Side-chain preferences of a nanobody against a helix-turn-helix regulator

The surface covered by the binder consists of a short protruding loop and the helices around it, one of them rich in arginine and lysine. It belongs to a helix-turn-helix transcriptional regulator from Enterobacteriaceae, of which the sequence here may be a single domain. The binder is a nanobody of 124 residues. All structures and outcomes are computed, and none has been tested by experiment.

Target sequence: WTANKVARYLYISVSTLPRRLASEGVSFQSILDDVRLNNALSAIQTTVKPISEIARENGYKCPSRFTERFHNRFNITPREIRKASRE

Starting nanobody: QVQLVESGGGLVQAGGSLTLSCVASGRSVSSYDMGWFRQAPGKEREFVAAILRGSGNTNYADSVKGRFTISRDDAKNTVYLQMNSLKPEETAVYYCAALELNDNYPVYYEKYYWGQGTQVTVSS

Numbering is sequential along each chain and follows no antibody scheme. In the starting model, the target loop from Thr47 to Pro50 lies against the nanobody's framework residues Phe37 and Phe47, while CDR2 covers target Thr46. CDR1 and CDR3 reach the basic helix bearing target Arg79, Arg82, Lys83 and Arg86, and framework Glu44 pairs with target Arg56. Each step makes substitutions in the nanobody and is compared with the parent, the best design up to that point.

In step 1, changing Asn59 to Arg and Glu110 to Gln greatly weakens predicted binding. Asn59, in CDR2, rests on target Thr46, and Glu110, in CDR3, lies against target Ile51 and forms a salt bridge with Arg82. Glutamine keeps the shape of glutamate without its charge, and arginine adds a long cation near an already basic surface. Either could be responsible, but the variant cannot be placed reliably on the target, so its contacts are unknown.

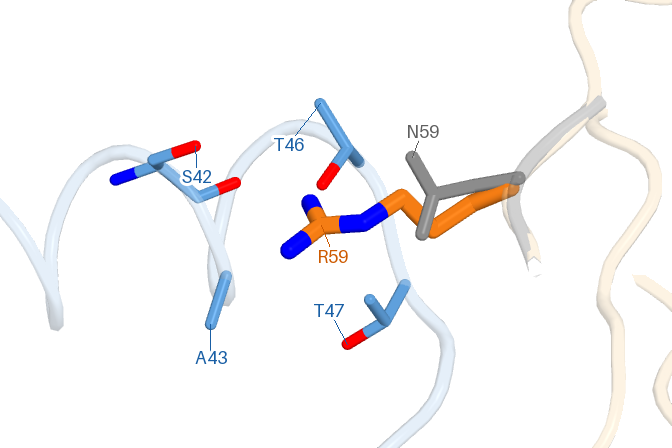
Asn59 to Arg, overlaid on the parent's pose near target Thr46 and Thr47, with the old side chain gray, the new one orange and target residues blue. Dashes in these pictures mark polar contacts in a single prediction; a bond that most other predictions lack is treated as absent in the text.

Step 2, Asp33 to Asn with Tyr108 to Glu, seems to strongly disfavor complex formation in the model. Asp33, in CDR1, touches target Val48 and pairs with Arg86, an ionic bond that a neutral amide cannot make. Tyr108, in CDR3, lies over target Arg79 and Glu80, where a new carboxylate might be repelled by the acid as much as attracted by the base.

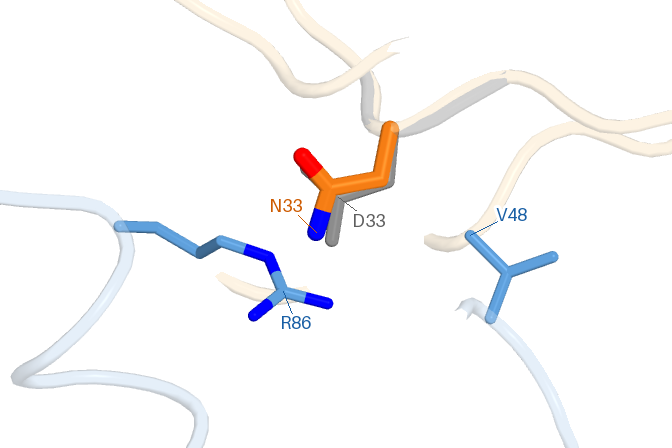
Asp33 to Asn, overlaid on the parent's pose beside target Val48 and Arg86.

Step 3 changes Ala50 to Asp, Leu52 to Glu and Leu99 to Glu, and expected affinity falls sharply. Ala50 in CDR2 and Leu99 in CDR3 both press on target Val48, with Leu99 also reaching Arg82, while Leu52 in CDR2 spans target Thr46 and Arg86. Acids might seem suited to a basic target, but burying them against a valine probably costs more in lost hydration than the nearby arginines repay.

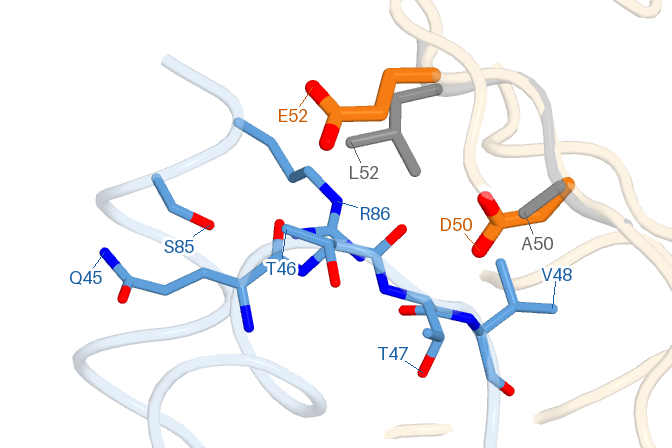
Leu52 to Glu and Ala50 to Asp, overlaid on the parent's pose near target Thr46, Val48 and Arg86.

The substitutions of step 4, Leu99 to Ile, Pro106 to Asp and Tyr108 to Asp, rank far below the parent in predicted binding. Isoleucine moves the branch point of residue 99, which may spoil its fit against target Val48 and Arg82. Pro106 has no lasting target contact but could shape CDR3, and position 108 again brings an acid near target Glu80.

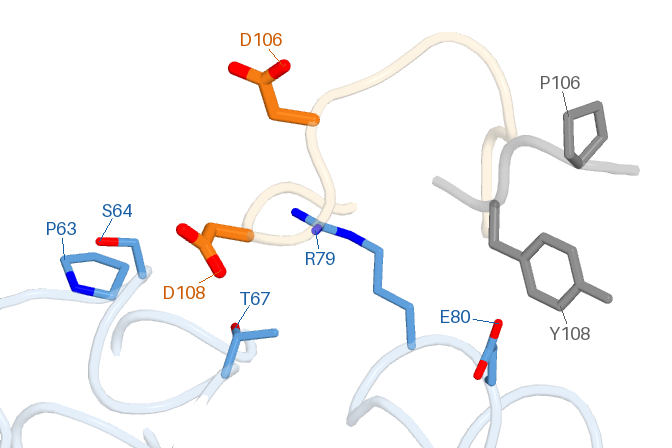
Tyr108 to Asp and Pro106 to Asp, overlaid on the parent's pose near target Thr67, Arg79 and Glu80.

Carrying Leu99 to His, Leu101 to Met and Tyr112 to Phe, the binder of step 5 has a much weaker modelled interaction than the parent. Tyr112, in CDR3, covers target Val48 and Pro50 and makes hydrogen bonds to Arg82 and the backbone of Val48 and Lys49. Phenylalanine keeps the ring but has no hydroxyl for such bonding. Histidine also brings polarity next to Val48, and methionine alters the fit of residue 101 along target Arg82, Lys83 and Arg86.

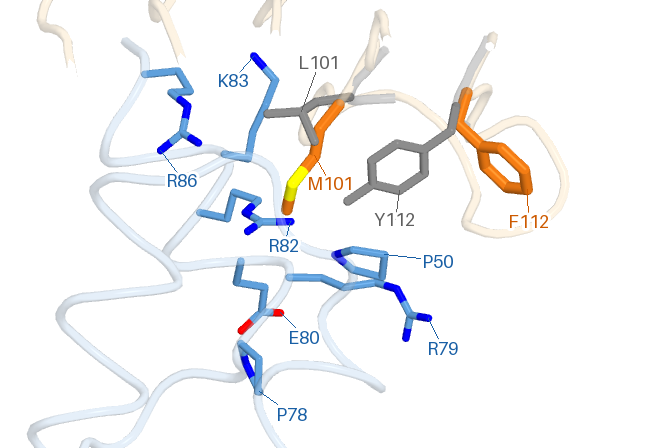
Tyr112 to Phe and Leu101 to Met, overlaid on the parent's pose near target Pro50, Arg82, Lys83 and Arg86.

When step 6 introduces Tyr32 to Leu and Leu52 to Arg, the prediction is a severe impairment of binding. Tyr32, in CDR1, has no persistent contact with the target, so any effect is likely indirect. Arginine at 52 replaces a compact nonpolar contact with target Thr46 and Arg86, and plausibly repels the latter.

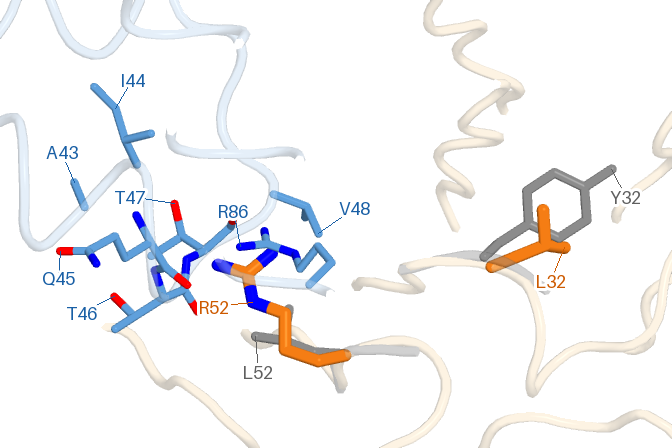
Leu52 to Arg and Tyr32 to Leu, overlaid on the parent's pose near target Thr46, Val48 and Arg86.

In step 7, Leu52 to Arg with Arg53 to Pro greatly reduces predicted binding. The binder's Arg53 lies near target Lys83, so removing it should ease a repulsion, but proline constrains the CDR2 backbone and the positive charge merely moves next door. Both charges have now accompanied losses at 52, suggesting a preference for a nonpolar residue, although neither is tested alone.

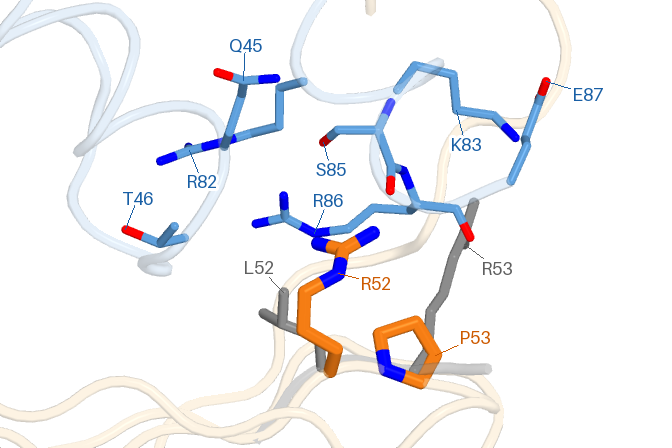
Leu52 to Arg and Arg53 to Pro, overlaid on the parent's pose near target Thr46, Lys83 and Arg86.

Relative to the parent, Glu110 to Tyr and Tyr112 to Met in step 8 appear to make the modelled complex far less favorable. Both original residues hold target Arg82, one by a salt bridge and the other by a hydrogen bond. The replacements lack the charge and the hydroxyl respectively, and methionine offers no ring to lay on target Pro50.

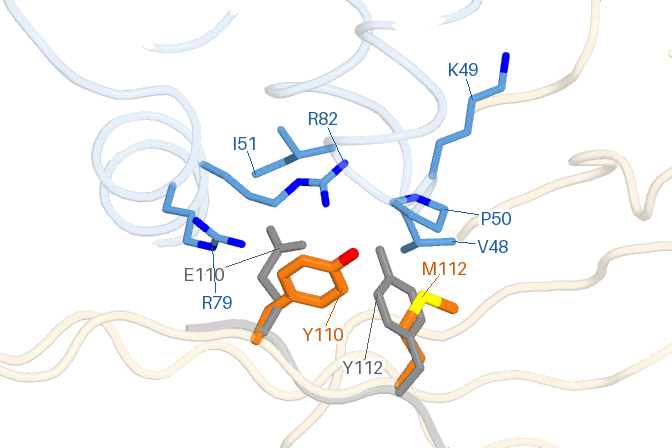
Glu110 to Tyr and Tyr112 to Met, overlaid on the parent's pose near target Pro50, Ile51 and Arg82.

Step 9 changes Asp33 to Leu and Leu101 to Ile, and computed affinity worsens greatly. Leucine could suit target Val48, but it cannot balance the charge of Arg86. Isoleucine keeps position 101 nonpolar, though its different branching may lie less well along the stems of target Arg82 and Lys83.

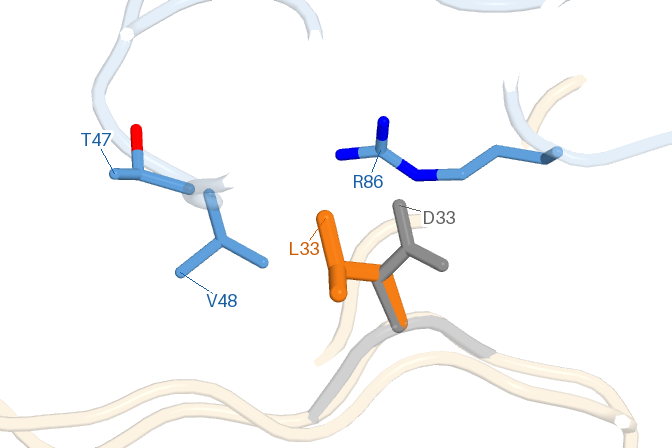
Asp33 to Leu, overlaid on the parent's pose beside target Val48 and Arg86.

The substitutions of step 10, Asn102 to Ser and Tyr108 to Val, outperform the parent in predicted binding. Valine lies against target Arg79 and Lys83, where tyrosine covered Arg79 and Glu80. Ser102, also in CDR3, grazes Lys83, whereas asparagine had no stable contact. A compact nonpolar side chain may fit the hydrocarbon stems of these basic residues better, though the serine could share the credit. Both substitutions pass into the new parent.

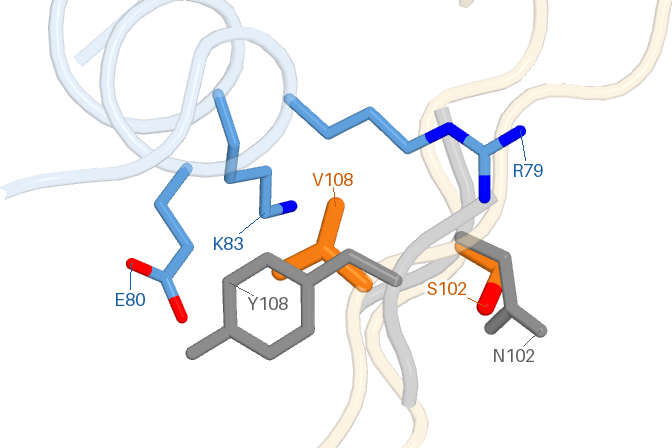
Tyr108 to Val and Asn102 to Ser beside target Arg79, Glu80 and Lys83.

With Gly35 to Tyr, Asn59 to Glu and Leu101 to Ile, the binder of step 11 is expected to interact far more weakly than the parent. Gly35, in CDR1, only skims target Val48, and an aromatic ring may not fit there. Asn59 now rests on target Thr46 and Thr47, neither of which offers glutamate a countercharge. Isoleucine again disturbs the residue that lies along Arg82 and Lys83.

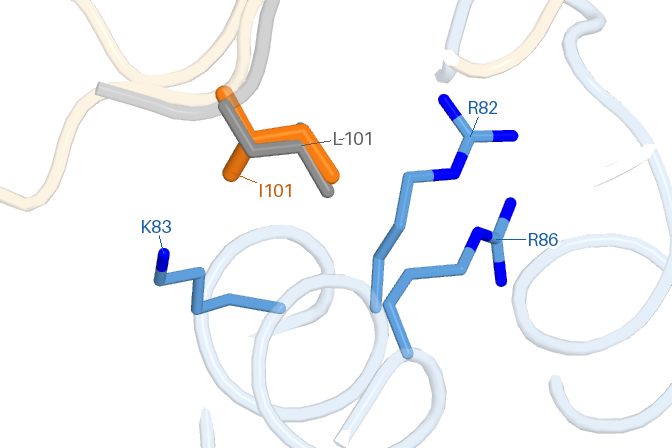
Leu101 to Ile, overlaid on the parent's pose near target Arg82, Lys83 and Arg86.

Once step 12 introduces Gly35 to Pro, Arg53 to Ile and Val108 to Thr, the forecast for binding is much poorer. Proline removes a backbone hydrogen-bond donor near target Val48, and threonine puts a hydroxyl where valine meets target Arg79 and Lys83. Arg53 makes only glancing contact with target Arg86 and Glu87, which says little about the effect of replacing it.

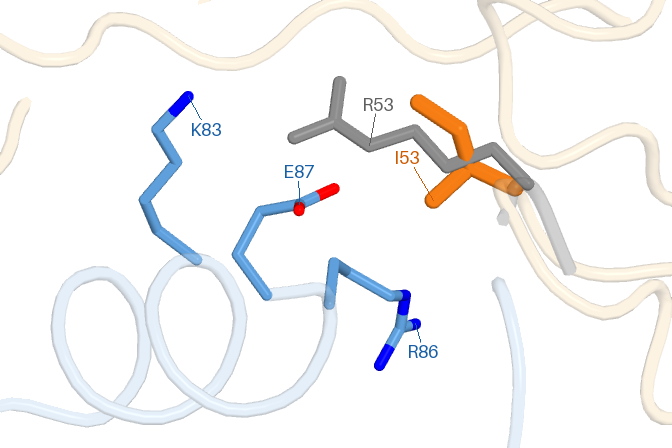
Arg53 to Ile, overlaid on the parent's pose near target Lys83, Arg86 and Glu87.

In step 13, Asn59 to Leu and Leu101 to Trp weaken predicted binding by a wide margin. Leucine offers no polar group to target Thr46 and Thr47, and tryptophan may be too bulky for the place beside target Arg82 and Lys83. Added hydrophobic surface is apparently not enough.

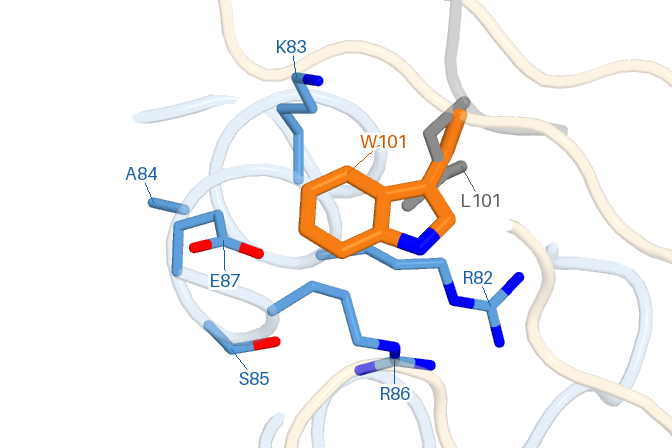
Leu101 to Trp, overlaid on the parent's pose near target Arg82, Lys83 and Arg86.

Step 14, Asp33 to Glu with Asp103 to Trp, seems to work heavily against the modelled complex. Asp103, in CDR3, forms a salt bridge with target Lys83 that tryptophan cannot reproduce. Glutamate keeps the charge at 33, but its extra length may fit poorly between target Val48 and Arg86. Either change could account for the loss.

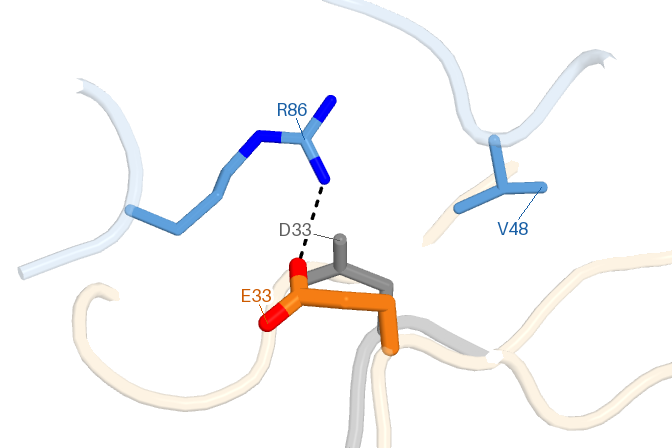
Asp33 to Glu beside target Val48 and Arg86.

Step 15 changes Asp33 to Gly and Asp103 to Tyr, and expected affinity drops steeply. This removes the acidic partners of both target Arg86 and Lys83, along with the side chain that touches Val48 from CDR1. An aromatic ring can associate with a lysine, but here it does not appear to make up for those losses.

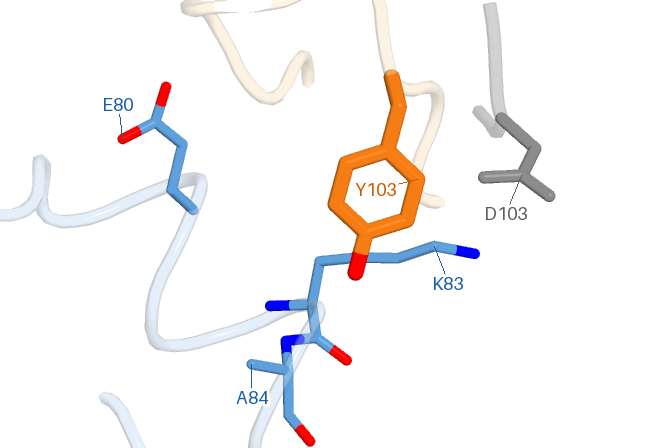
Asp103 to Tyr, overlaid on the parent's pose near target Glu80 and Lys83.

The substitutions of step 16, Gly35 to Arg and Tyr112 to Phe, fall far short of the parent in predicted binding. Arginine brings bulk and charge next to target Val48, and like tyrosine and proline it may intrude on space that glycine leaves free. Phenylalanine could still cover target Pro50, but lacks the hydroxyl for bonding to the loop backbone and Arg82.

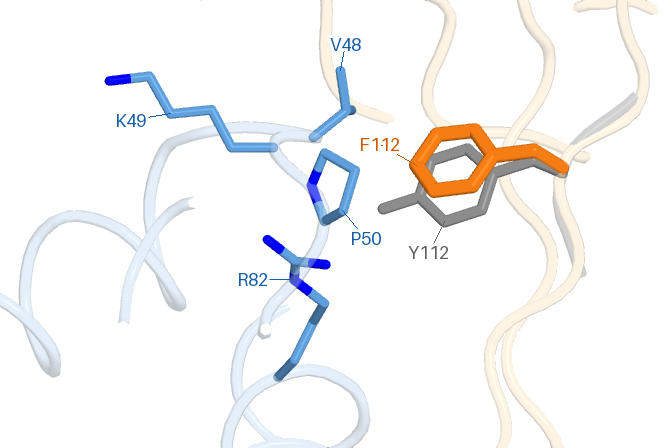
Tyr112 to Phe, overlaid on the parent's pose near target Val48, Lys49, Pro50 and Arg82.

Carrying Leu101 to Arg and Tyr112 to Phe, the binder of step 17 forms a far weaker computed interaction than the parent. Arginine sets a positive charge against target Arg82 and Lys83, where leucine offered a neutral surface. Phe112 has now accompanied large losses with different partners, which points to the hydroxyl without proving its role.

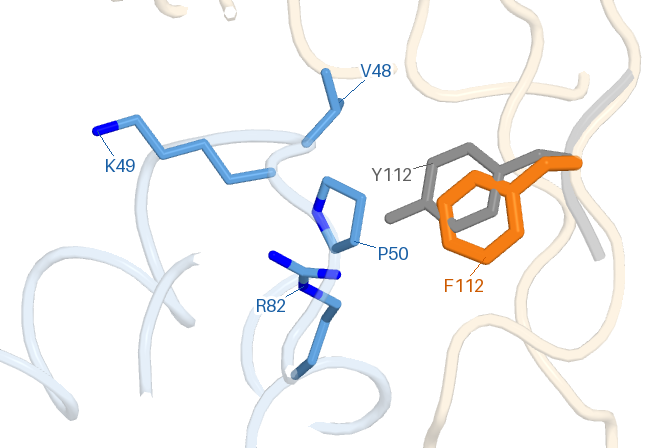
Tyr112 to Phe, overlaid on the parent's pose beside the target loop from Val48 to Pro50 and Arg82.

When step 18 introduces Asp103 to Glu and Lys111 to Glu, the prediction is improved binding. Glu103 keeps the salt bridge with target Lys83 and also lies along that side chain, probably through its extra methylene, while Val108 gains contact with target Glu80. Position 111, in CDR3, has no regular target contact before or after, though reversing its charge may help at a distance. Both substitutions are carried forward, and their shares cannot be separated.

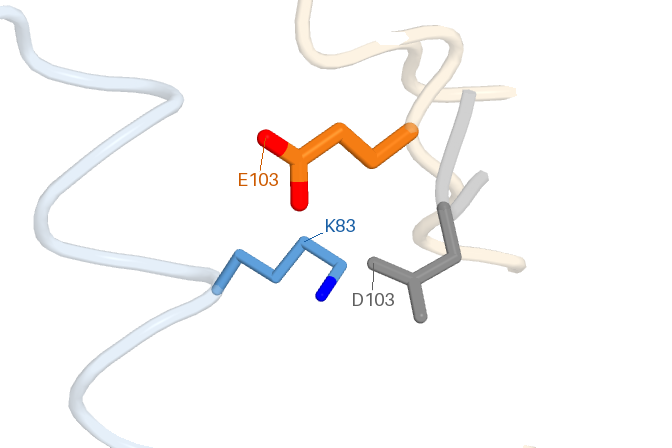
Asp103 to Glu beside target Lys83.

In step 19, Ser30 to Arg, Met34 to Phe and Asn59 to Ser strengthen predicted binding. Ser59 gives up asparagine's contact with target Thr47 but stays on Thr46 and makes a hydrogen bond to its backbone. The binder's Ala50 now reaches Thr47, while its Phe47 leaves target Val48. A short hydroxyl may suit position 59 better than the larger arginine, glutamate and leucine. In CDR1, residue 30 stays clear of the target and residue 34 still only brushes Val48, so contacts do not explain any part they play. All three are retained.

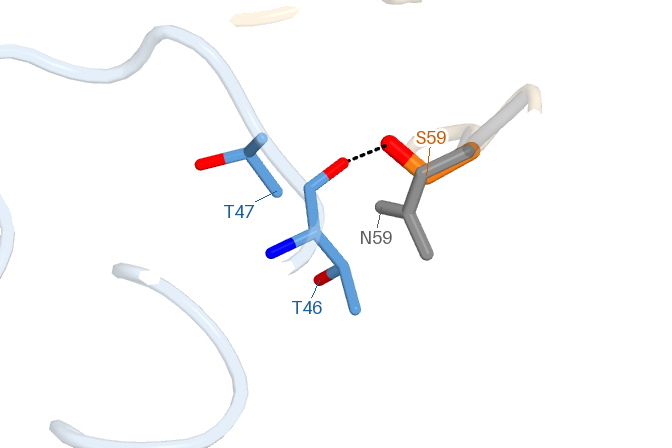
Asn59 to Ser beside target Thr46 and Thr47.

The design from step 19 is the best overall, with a confidently modelled interface and predicted binding far better than that of the start. It combines Ser30 to Arg, Met34 to Phe, Asn59 to Ser, Asn102 to Ser, Asp103 to Glu, Tyr108 to Val and Lys111 to Glu.

Final nanobody: QVQLVESGGGLVQAGGSLTLSCVASGRSVRSYDFGWFRQAPGKEREFVAAILRGSGNTSYADSVKGRFTISRDDAKNTVYLQMNSLKPEETAVYYCAALELSENYPVVYEEYYWGQGTQVTVSS

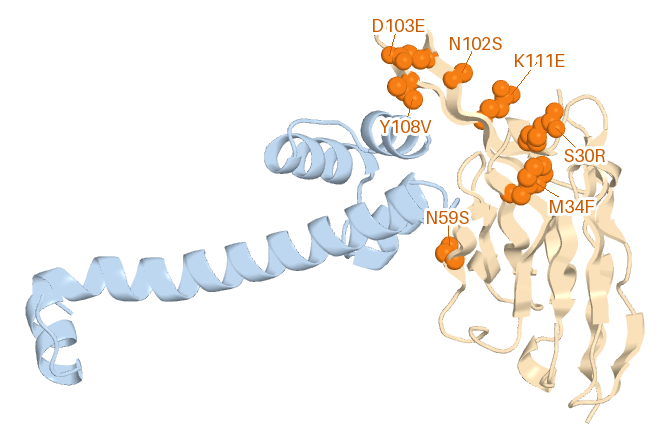
The whole final complex, with the target pale blue, the binder pale orange and side chains that differ from the start shown as orange spheres.

These preferences are inferences, since every step combines substitutions and none of the rejected variants yields a dependable pose. Around target Val48 and Pro50, the predictions favor a nonpolar cradle of Phe37, Ala50 and Leu99, with glycine kept at 35 and Phe47 against target Thr47 and Lys49. They favor tyrosine at 112, linking the loop backbone to Arg82, and a small hydrogen-bonding residue at 59 against Thr46.

For the target's basic residues, the predictions favor well-placed acids: Asp33 for Arg86, Glu103 for Lys83, Glu110 for Arg82 and Glu44 for Arg56. Between these, they favor modest aliphatic side chains along the arginine and lysine stems, namely Leu52, Leu101 and Val108. They argue against removing the paired acids or the hydroxyl of Tyr112, crowding Val48 or burying charge beside it, placing acids at 108, and putting arginine at 52 or 101.